# Designing a minibinder against a MarR family regulator

The target is a MarR family EPS-associated transcriptional regulator from an Omnitrophica bacterium, or possibly one domain of it.

Target sequence: MIEQAPREEILHIIRHLEDDPAATQRVLSNRLDISLGKTNYLLKELVKKGFIKVQSFSHNSGKLQKVNYLLTKEGFEERLRLTGYFLKAKEEEYNKMKKDWELLTNSPTQYSSSEVEKKPRRLLRLS

Starting binder sequence: PPSRRELLRQQLRKYARRRLRQSGDAPRTDADVDDDDVDAFLRRNFSPRELAAMARIFARAAQ

Folding the sequences together gives this model.
């Protein structure tokens, strides 16, 4: 199956379920800042792909709060993959912001000062 | 700083502890799940090949 770009929302849902397996869809929707419908859709996708299982679907008639989500072996593997992917993506964003910050704090003119600048951090790296 | 292999080991053991507390298999309540229980769970549910595959995923994601 084609897995295009990973969705960070999937990582966040899994992490929330690991911390609170009994979280309602309303709680998840609020914490993820996405609609209740999208939350329901994403949870159904996770079940369909075998990443989570639903237990104790409804406890006693009238109290629909007892839904536990179990992270399967495949779900745990997917969590690891997503964590690594987004960690790398965030590291790249950080490096980009750091470069921009250096330009803002140490850029005196519009003209290109095309000299390759050796930064002190590079010197500290070699030990 | 812990190696990537140690980080994977920590995540795997955390997952196992959660499953043991949630399961009806061996109902360990709370933090009284010891290392032998975790080891048995991992042997029962993951083959050495599966563990190696996860290590590669974790190492590759950090590449």

All structures and binding outcomes here are computed predictions, not measurements.

Round 1. The starting binder, our first baseline, receives Arg19Ile, Phe46Trp and Ile57Val. The old residues touch the target's Leu70, Lys73 and Arg81, respectively. The predicted verdict is reduced binding, and the baseline stays. The variant cannot be placed reliably on the target, so there are no new contacts to read, and no single substitution can be blamed.

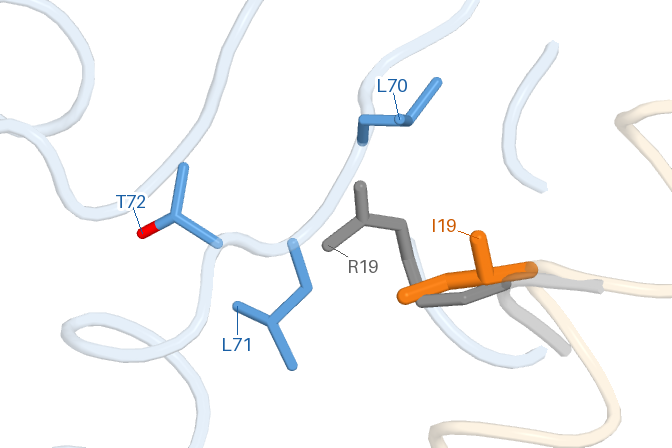
Arg19Ile overlaid on the baseline pose near target Leu70, Leu71 and Thr72, with the old side chain gray, the new one orange and target residues blue. Only one of the repeated predictions is pictured each time, with dashes for its possible hydrogen bonds; the text counts only contacts that most of the models share.

Round 2. The substitutions are Tyr15Leu, Gln22Trp and Phe58Met. Binder Tyr15 hydrogen-bonds to the backbone of target Leu71 and Lys73 and rests against Leu71 and Phe76, while binder Gln22 and Phe58 touch target Leu70 and Leu80. Compared with the baseline, this binder shows a loss of predicted affinity and is dropped. No dependable pose emerges. Leucine lacks the hydroxyl that tyrosine offers the target backbone, which is one possible cause.

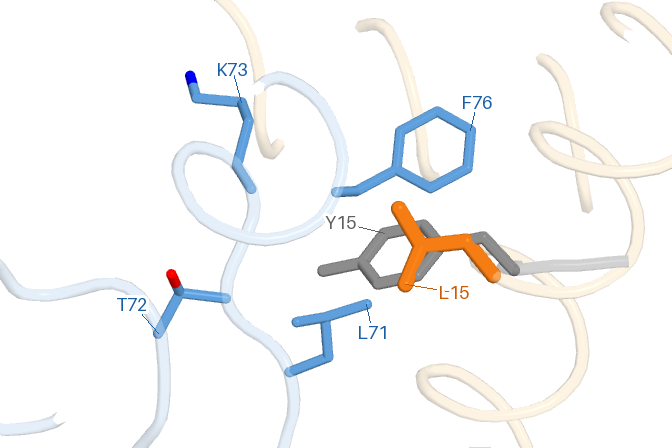
Tyr15Leu overlaid on the baseline pose, with target Leu71, Thr72, Lys73 and Phe76.

Round 3. Leu12Ile changes a residue in the binder's first helix that lies against target Phe76. Predicted affinity is similar to the baseline's, and leucine stays. Isoleucine touches the same ring, suggesting that this hydrophobic contact accepts either branching pattern.

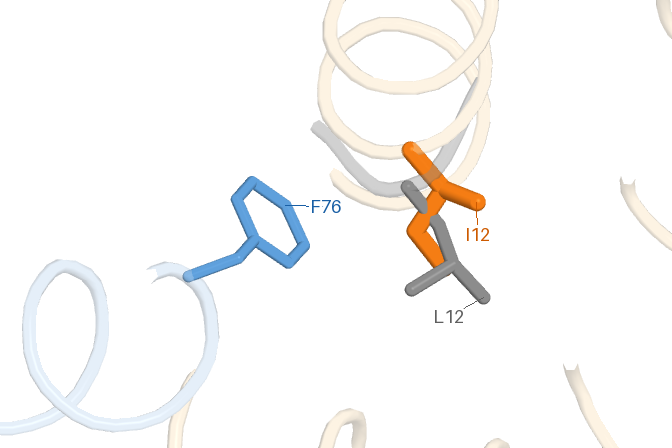
Leu12Ile beside target Phe76.

Round 4. Gln22His comes with Glu50Ala. The glutamine touches target Leu70, and the glutamate forms a salt bridge with target Lys73. The computed verdict is weaker binding, so neither is kept. Removing the charge pair might contribute, but without a trustworthy pose or separate variants the cause remains open.

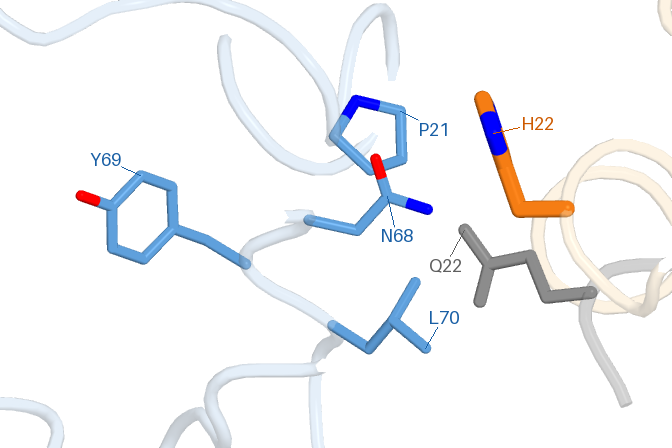
Gln22His with target Pro21, Asn68, Tyr69 and Leu70.

Round 5. Arg18His replaces a first-helix arginine that touches target Glu18, hydrogen-bonds to its backbone and forms a salt bridge with target Asp19. Against the baseline, the binder shows a gain in predicted affinity, and His18 is carried forward. The histidine hydrogen-bonds to the backbones of target Glu18 and Leu71 and nestles among those residues, Pro21 and Leu70. Binder Gln22 also gains a hydrogen bond to target Asn68. A compact polar ring linking two stretches of the target seems to outweigh the lost salt bridge.

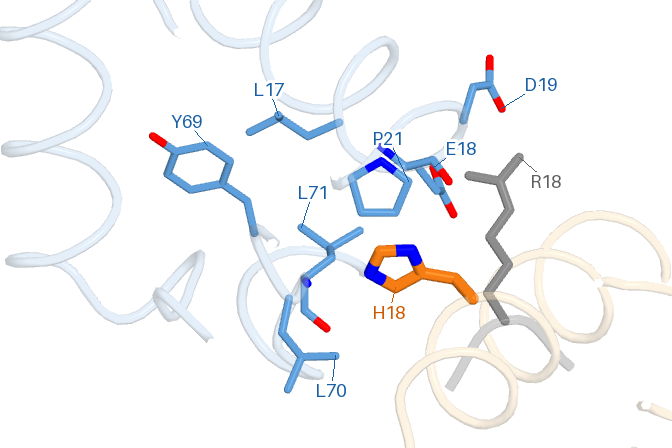
Arg18His among target Glu18, Asp19, Pro21, Leu70 and Leu71.

Round 6. Leu12Val, Lys14Asn and Asn45Val are made together. In order, the old residues provide a contact with target Phe76, a salt bridge with Asp19 and a backbone hydrogen bond with Lys73. Expected affinity is far lower than the baseline's, and the set is discarded. No credible complex is available to inspect, though giving up two polar interactions while shrinking a hydrophobic side chain could plausibly account for the drop.

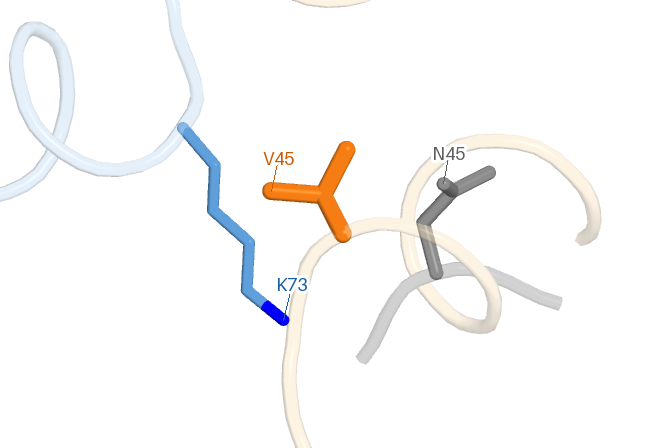
Asn45Val overlaid on the baseline pose beside target Lys73.

Round 7. Gln11Glu is paired with Ala62Met. Binder Gln11 hydrogen-bonds to target Arg79 and touches Phe76 and Leu80, whereas binder Ala62 has no consistent partner. The predicted verdict is improved binding, and both substitutions join the baseline. Glu11 forms salt bridges with target Arg15 and Arg79, and Met62 reaches target Gly84, although binder Tyr15 loses some bonds to the target backbone. A carboxylate suits a site between arginines, and methionine can cover the surface a glycine leaves open, so either or both may be responsible.

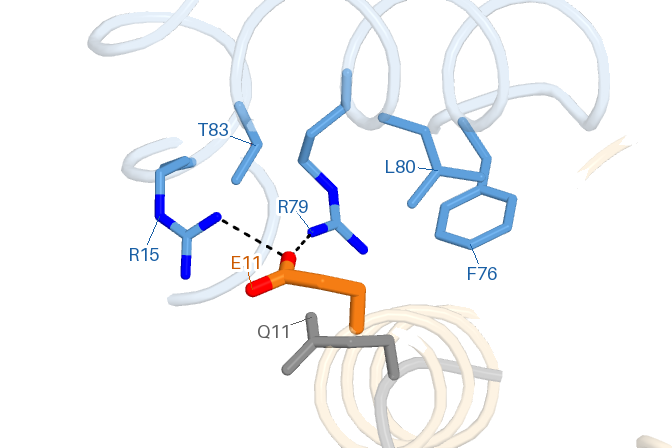
Gln11Glu with target Arg15, Phe76, Arg79 and Leu80.

Round 8. The substitutions are Glu11Gln, Arg19Phe and Gln22Tyr. The glutamate pairs with target Arg15 and Arg79, the arginine touches target Leu70, and the glutamine meets target Pro21, Leu70 and Asn68. Relative to the baseline, this binder shows a large loss of predicted affinity and is set aside. Gln11 gives up both salt bridges, Phe19 still touches target Leu70, and Tyr22 leaves Leu70 to lie on target Pro21 and Ala22. Lost charge pairing probably contributes, but the aromatic replacements may matter too.

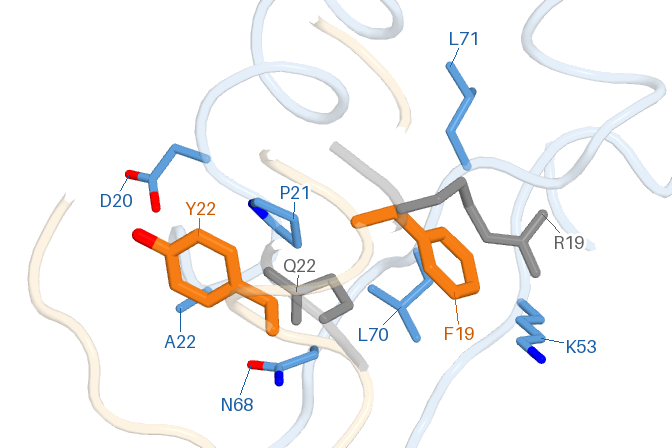
Gln22Tyr and Arg19Phe near target Pro21, Ala22, Asn68 and Leu70.

Round 9. Arg19Met alone replaces the binder arginine lying against target Leu70. Modelled affinity is far lower than the baseline's, so Arg19 stays. Methionine only grazes target Leu71, and binder Glu11 loses its salbridge partner, target Arg15. Arginine may help set the position of the first helix, but its modest direct contact does not explain so large an effect.

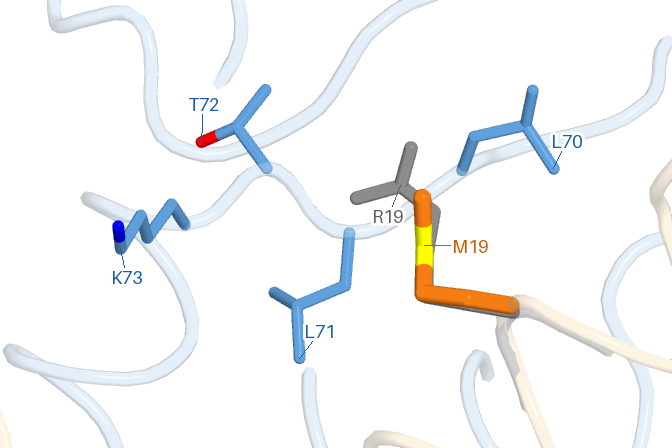
Arg19Met beside target Leu70, Leu71, Thr72 and Lys73.

Round 10. Leu8Val, Glu11Ala and His18Arg alter the binder's contact with target Leu80, its salt bridges to Arg15 and Arg79, and its bonds to the backbone of Glu18 and Leu71. The predicted verdict is essentially unchanged binding, and the baseline is retained. Val8 keeps target Leu80, but Ala11 touches only target Phe76 and Arg18 only target Glu18. These thinner contacts do not explain the even result, and they caution against calling Glu11 or His18 indispensable.

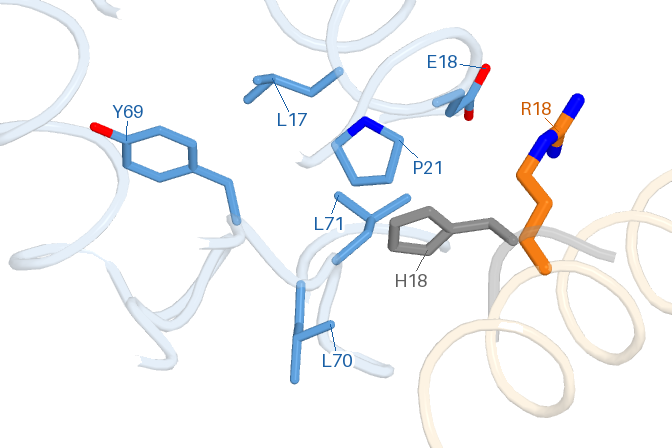
His18Arg with target Glu18, Pro21, Leu70 and Leu71.

Round 11. Lys14Arg, Gln22Leu and Met54Tyr come together. The lysine pairs with target Asp19, the glutamine hydrogen-bonds to target Asn68 beside Pro21 and Leu70, and the methionine touches target Lys73, Phe76, Glu77 and Leu80. Compared with the baseline, the binder gains predicted affinity, and all three are carried forward. Arg14 keeps the salt bridge, Leu22 sits against target Pro21, Asn68 and Leu70, and Tyr54 covers target Phe76, Glu77 and Leu80. Binder Tyr15 also regains its bond to the target's Leu71 backbone. Leucine plausibly suits its largely nonpolar surroundings, though its share of the gain is not isolated.

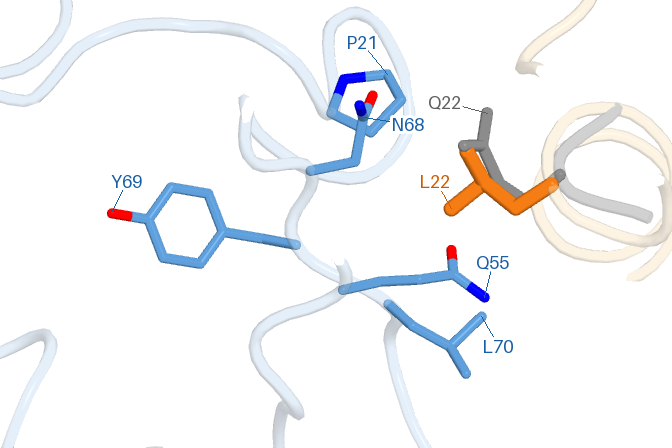
Gln22Leu among target Pro21, Gln55, Asn68 and Leu70.

Round 12. His18Tyr exchanges the binder ring that bonds to the backbones of target Glu18 and Leu71 and touches Pro21 and Leu70. Predicted affinity falls far below the baseline's, and histidine stays. Tyrosine keeps the bond to target Leu71 but loses the bond to Glu18 and the contact with Leu70. Binder Glu11, Arg14 and Tyr15 also lose some packing. The longer side chain probably cannot bridge the same backbone groups and may nudge the helix out of place.

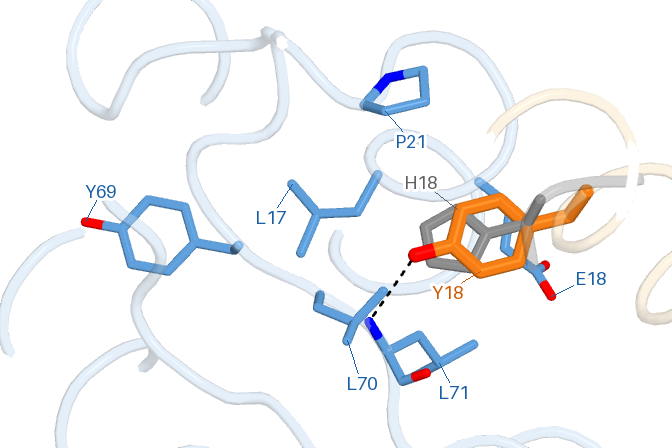
His18Tyr with target Glu18, Pro21, Leu70 and Leu71.

Round 13. The substitutions are His18Ile, Leu22Glu and Phe58Thr. The histidine links target Glu18 and Leu71, the leucine covers target Pro21, Asn68 and Leu70, and the phenylalanine spans target Leu80, Thr83, Gly84 and Leu87. The computed verdict is greatly reduced binding, and none is kept. Ile18 touches only target Glu18, and Thr58 has no lasting contact. Glu22 makes hydrogen bonds with target Gln55 and Asn68, but these apparently cannot make up for losses elsewhere.

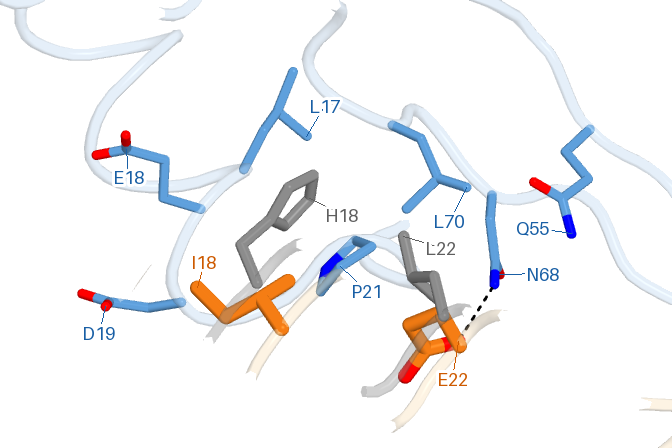
Leu22Glu and His18Ile near target Glu18, Pro21, Gln55, Asn68 and Leu70.

Round 14. Leu8Met, Leu22Phe and Ala61Gly are combined. Binder Leu8 touches target Leu80, Leu22 covers target Pro21, Asn68 and Leu70, and Ala61 meets target Arg81 and Gly84. Against the baseline, this binder shows a large loss of expected affinity and is dropped. Met8 finds no stable partner, Phe22 retains only target Pro21, and Gly61 merely brushes target Gly84 and Tyr85. Poorer packing at all three sites is a likely cause, and glycine may also loosen the binder's third helix.

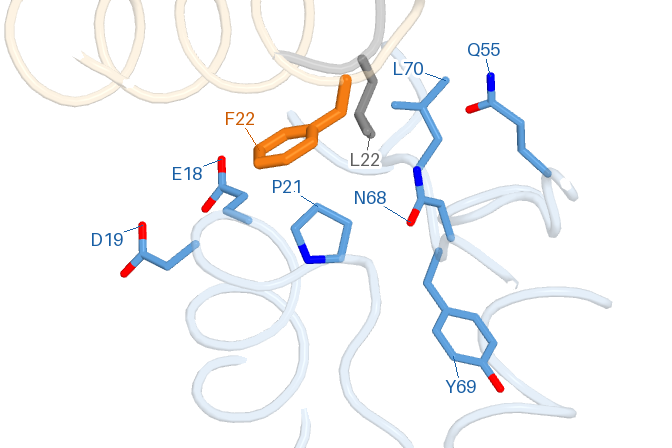
Leu22Phe with target Pro21, Gln55, Asn68 and Leu70.

Round 15. Arg14Glu, Tyr54Met and Met62Gln are made together. The arginine pairs with target Asp19 and touches Glu18, the tyrosine covers target Phe76, Glu77 and Leu80, and the methionine meets target Gly84 and Leu87. Predicted affinity is lower, so the baseline stands. Met54 keeps the tyrosine's partners, while Glu14 and Gln62 disengage. The glutamate may be repelled by target Glu18 and Asp19, and glutamine probably suits a nonpolar patch less well than methionine.

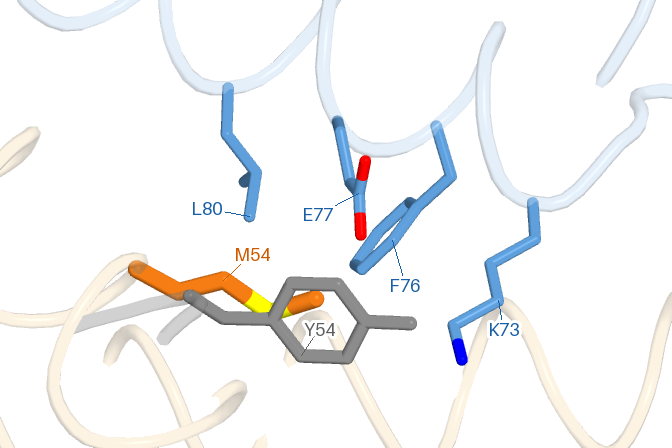
Tyr54Met beside target Lys73, Phe76, Glu77 and Leu80.

Round 16. The substitutions are Glu11Tyr, Tyr15Trp and Leu22Glu. Binder Glu11 pairs with target Arg15 and Arg79, Tyr15 bonds to the target backbone from Leu71 to Lys73, and Leu22 rests on target Pro21, Asn68 and Leu70. The predicted verdict is much weaker binding, and the baseline remains. The variant has no reliable placement. Tryptophan is bulkier than tyrosine and lacks its hydroxyl, so it may fit poorly, but the two charge changes could matter as much.

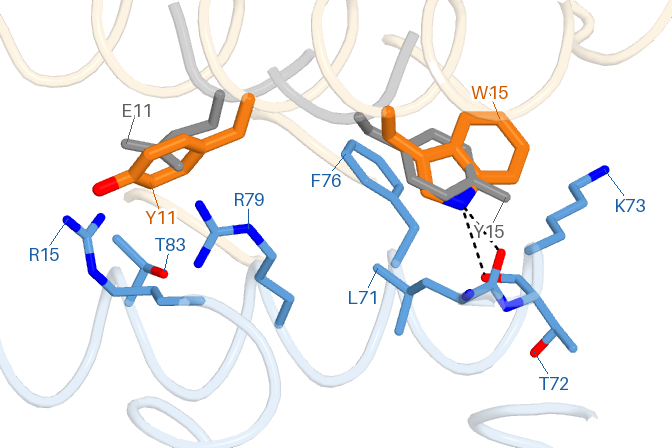
Tyr15Trp and Glu11Tyr near target Arg15, Leu71, Lys73, Phe76 and Arg79.

Round 17. Glu11Tyr now comes with Phe58Tyr and Gln63Met. The glutamate bridges target Arg15 and Arg79, the phenylalanine lies along the target helix from Leu80 to Leu87, and the glutamine has a backbone hydrogen bond with target Lys88. Compared with the baseline, the binder loses predicted affinity and is not kept. Tyr11 trades the salt bridges for a hydrogen bond to target Glu18, Tyr58 touches only target Leu80, and Met63 scarcely reaches target Glu91. Lost charge pairing and narrower packing may both contribute.

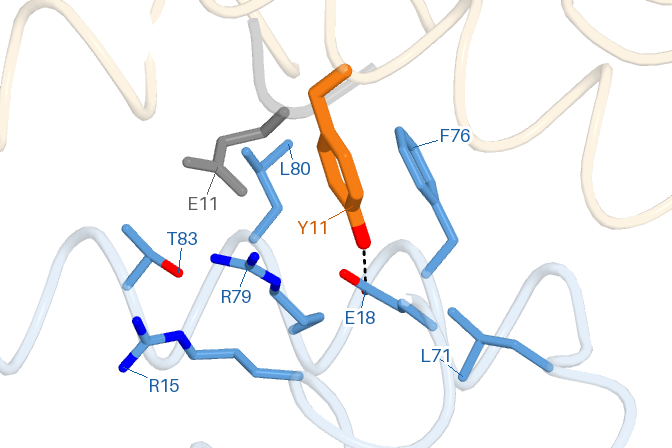
Glu11Tyr with target Arg15, Glu18, Phe76 and Arg79.

Round 18. Arg19Gly and Leu22Asp replace binder residues that both touch target Leu70, with the leucine also meeting Pro21 and Asn68. Computed affinity is far lower than the baseline's, and both are discarded. With no convincing pose, only general chemistry offers a reason: glycine and aspartate both form helices poorly, and neither has much nonpolar surface to offer this patch.

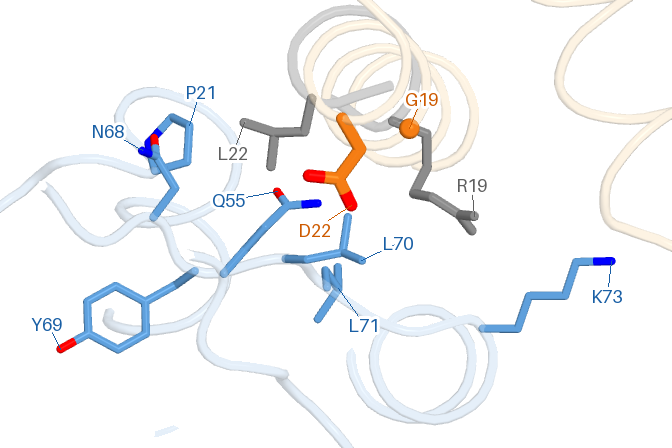
Leu22Asp and Arg19Gly overlaid on the baseline pose near target Pro21, Asn68, Leu70 and Leu71.

Round 19. Leu12Ile, Asn45Glu and Gln63Ala come together. The leucine touches target Phe76, while the asparagine and glutamine have backbone hydrogen bonds with target Lys73 and Lys88. The predicted verdict is improved binding, and all three enter the baseline. Ile12 and Ala63 preserve their predecessors' contacts, while Glu45 has no regular partner. Elsewhere, binder Arg4 gains a salt bridge with target Glu91 and binder Pro27 meets target Asn68, although binder Glu50 loses its salt bridge with target Lys73. Leu12Ile alone was neutral in round 3, and the local contacts do not explain the gain, which may reflect a small shift of the whole binder.

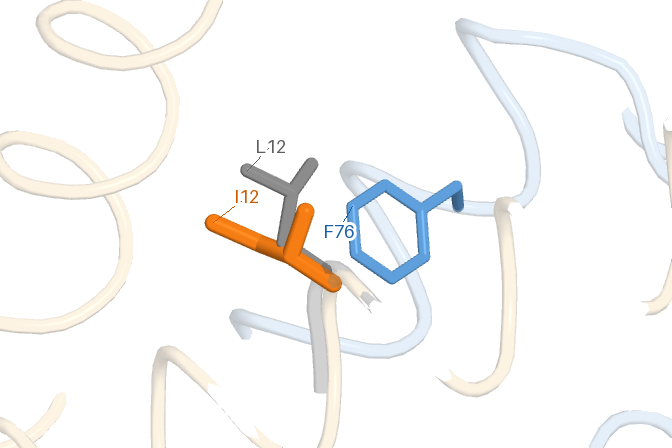
Leu12Ile against target Phe76.

The design from round 19 is the best overall, with far better predicted binding than the start and a confidently modelled interface. It carries Gln11Glu, Leu12Ile, Lys14Arg, Arg18His, Gln22Leu, Asn45Glu, Met54Tyr, Ala62Met and Gln63Ala.

Final binder sequence: PPSRRELLRQEIRRYARHRLRLSGDAPRTDADVDDDDVDAFLRREFSPRELAAYARIFARAMA

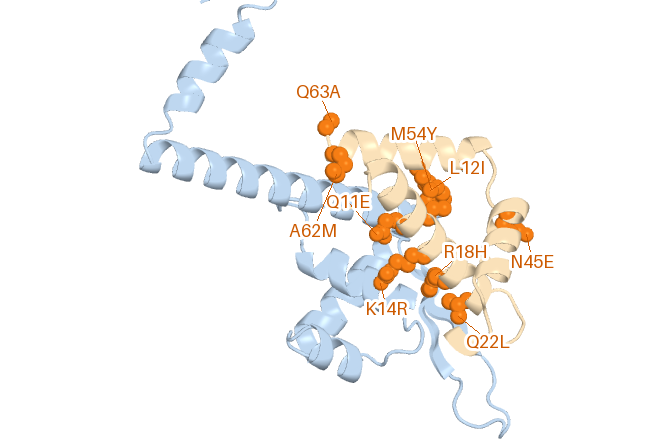
The final complex, with the target pale blue, the binder pale orange and side chains that differ from the start as orange spheres.

Along the binder's first helix, the predictions favor polar rings that reach the target backbone: tyrosine at 15 for target Leu71 through Lys73, and histidine at 18 for target Glu18 and Leu71. The histidine is the only gain traced to a single substitution. Around these rings they favor glutamate at 11 between target Arg15 and Arg79, a positive side chain at 14 facing target Asp19, and leucine at 22 on target Pro21 and Leu70. Position 12 takes leucine or isoleucine against target Phe76. Binder Arg19 is worth keeping, although it has no clear contact in the final complex.

Along the third helix, the predictions favor broad, mostly hydrophobic coverage of the target helix from Phe76 to Leu87, using tyrosine or methionine at binder position 54, phenylalanine at 58, alanine at 61 and methionine at 62. These preferences come from combined substitutions and are less certain.

The predictions argue most clearly against tyrosine at binder position 18 and methionine at 19. More tentatively, they disfavor the other replacements tried for Arg19, those tried for Tyr15 and Phe58, tyrosine at 11, loss of the positive charge at 14, and aromatic or acidic side chains at 22.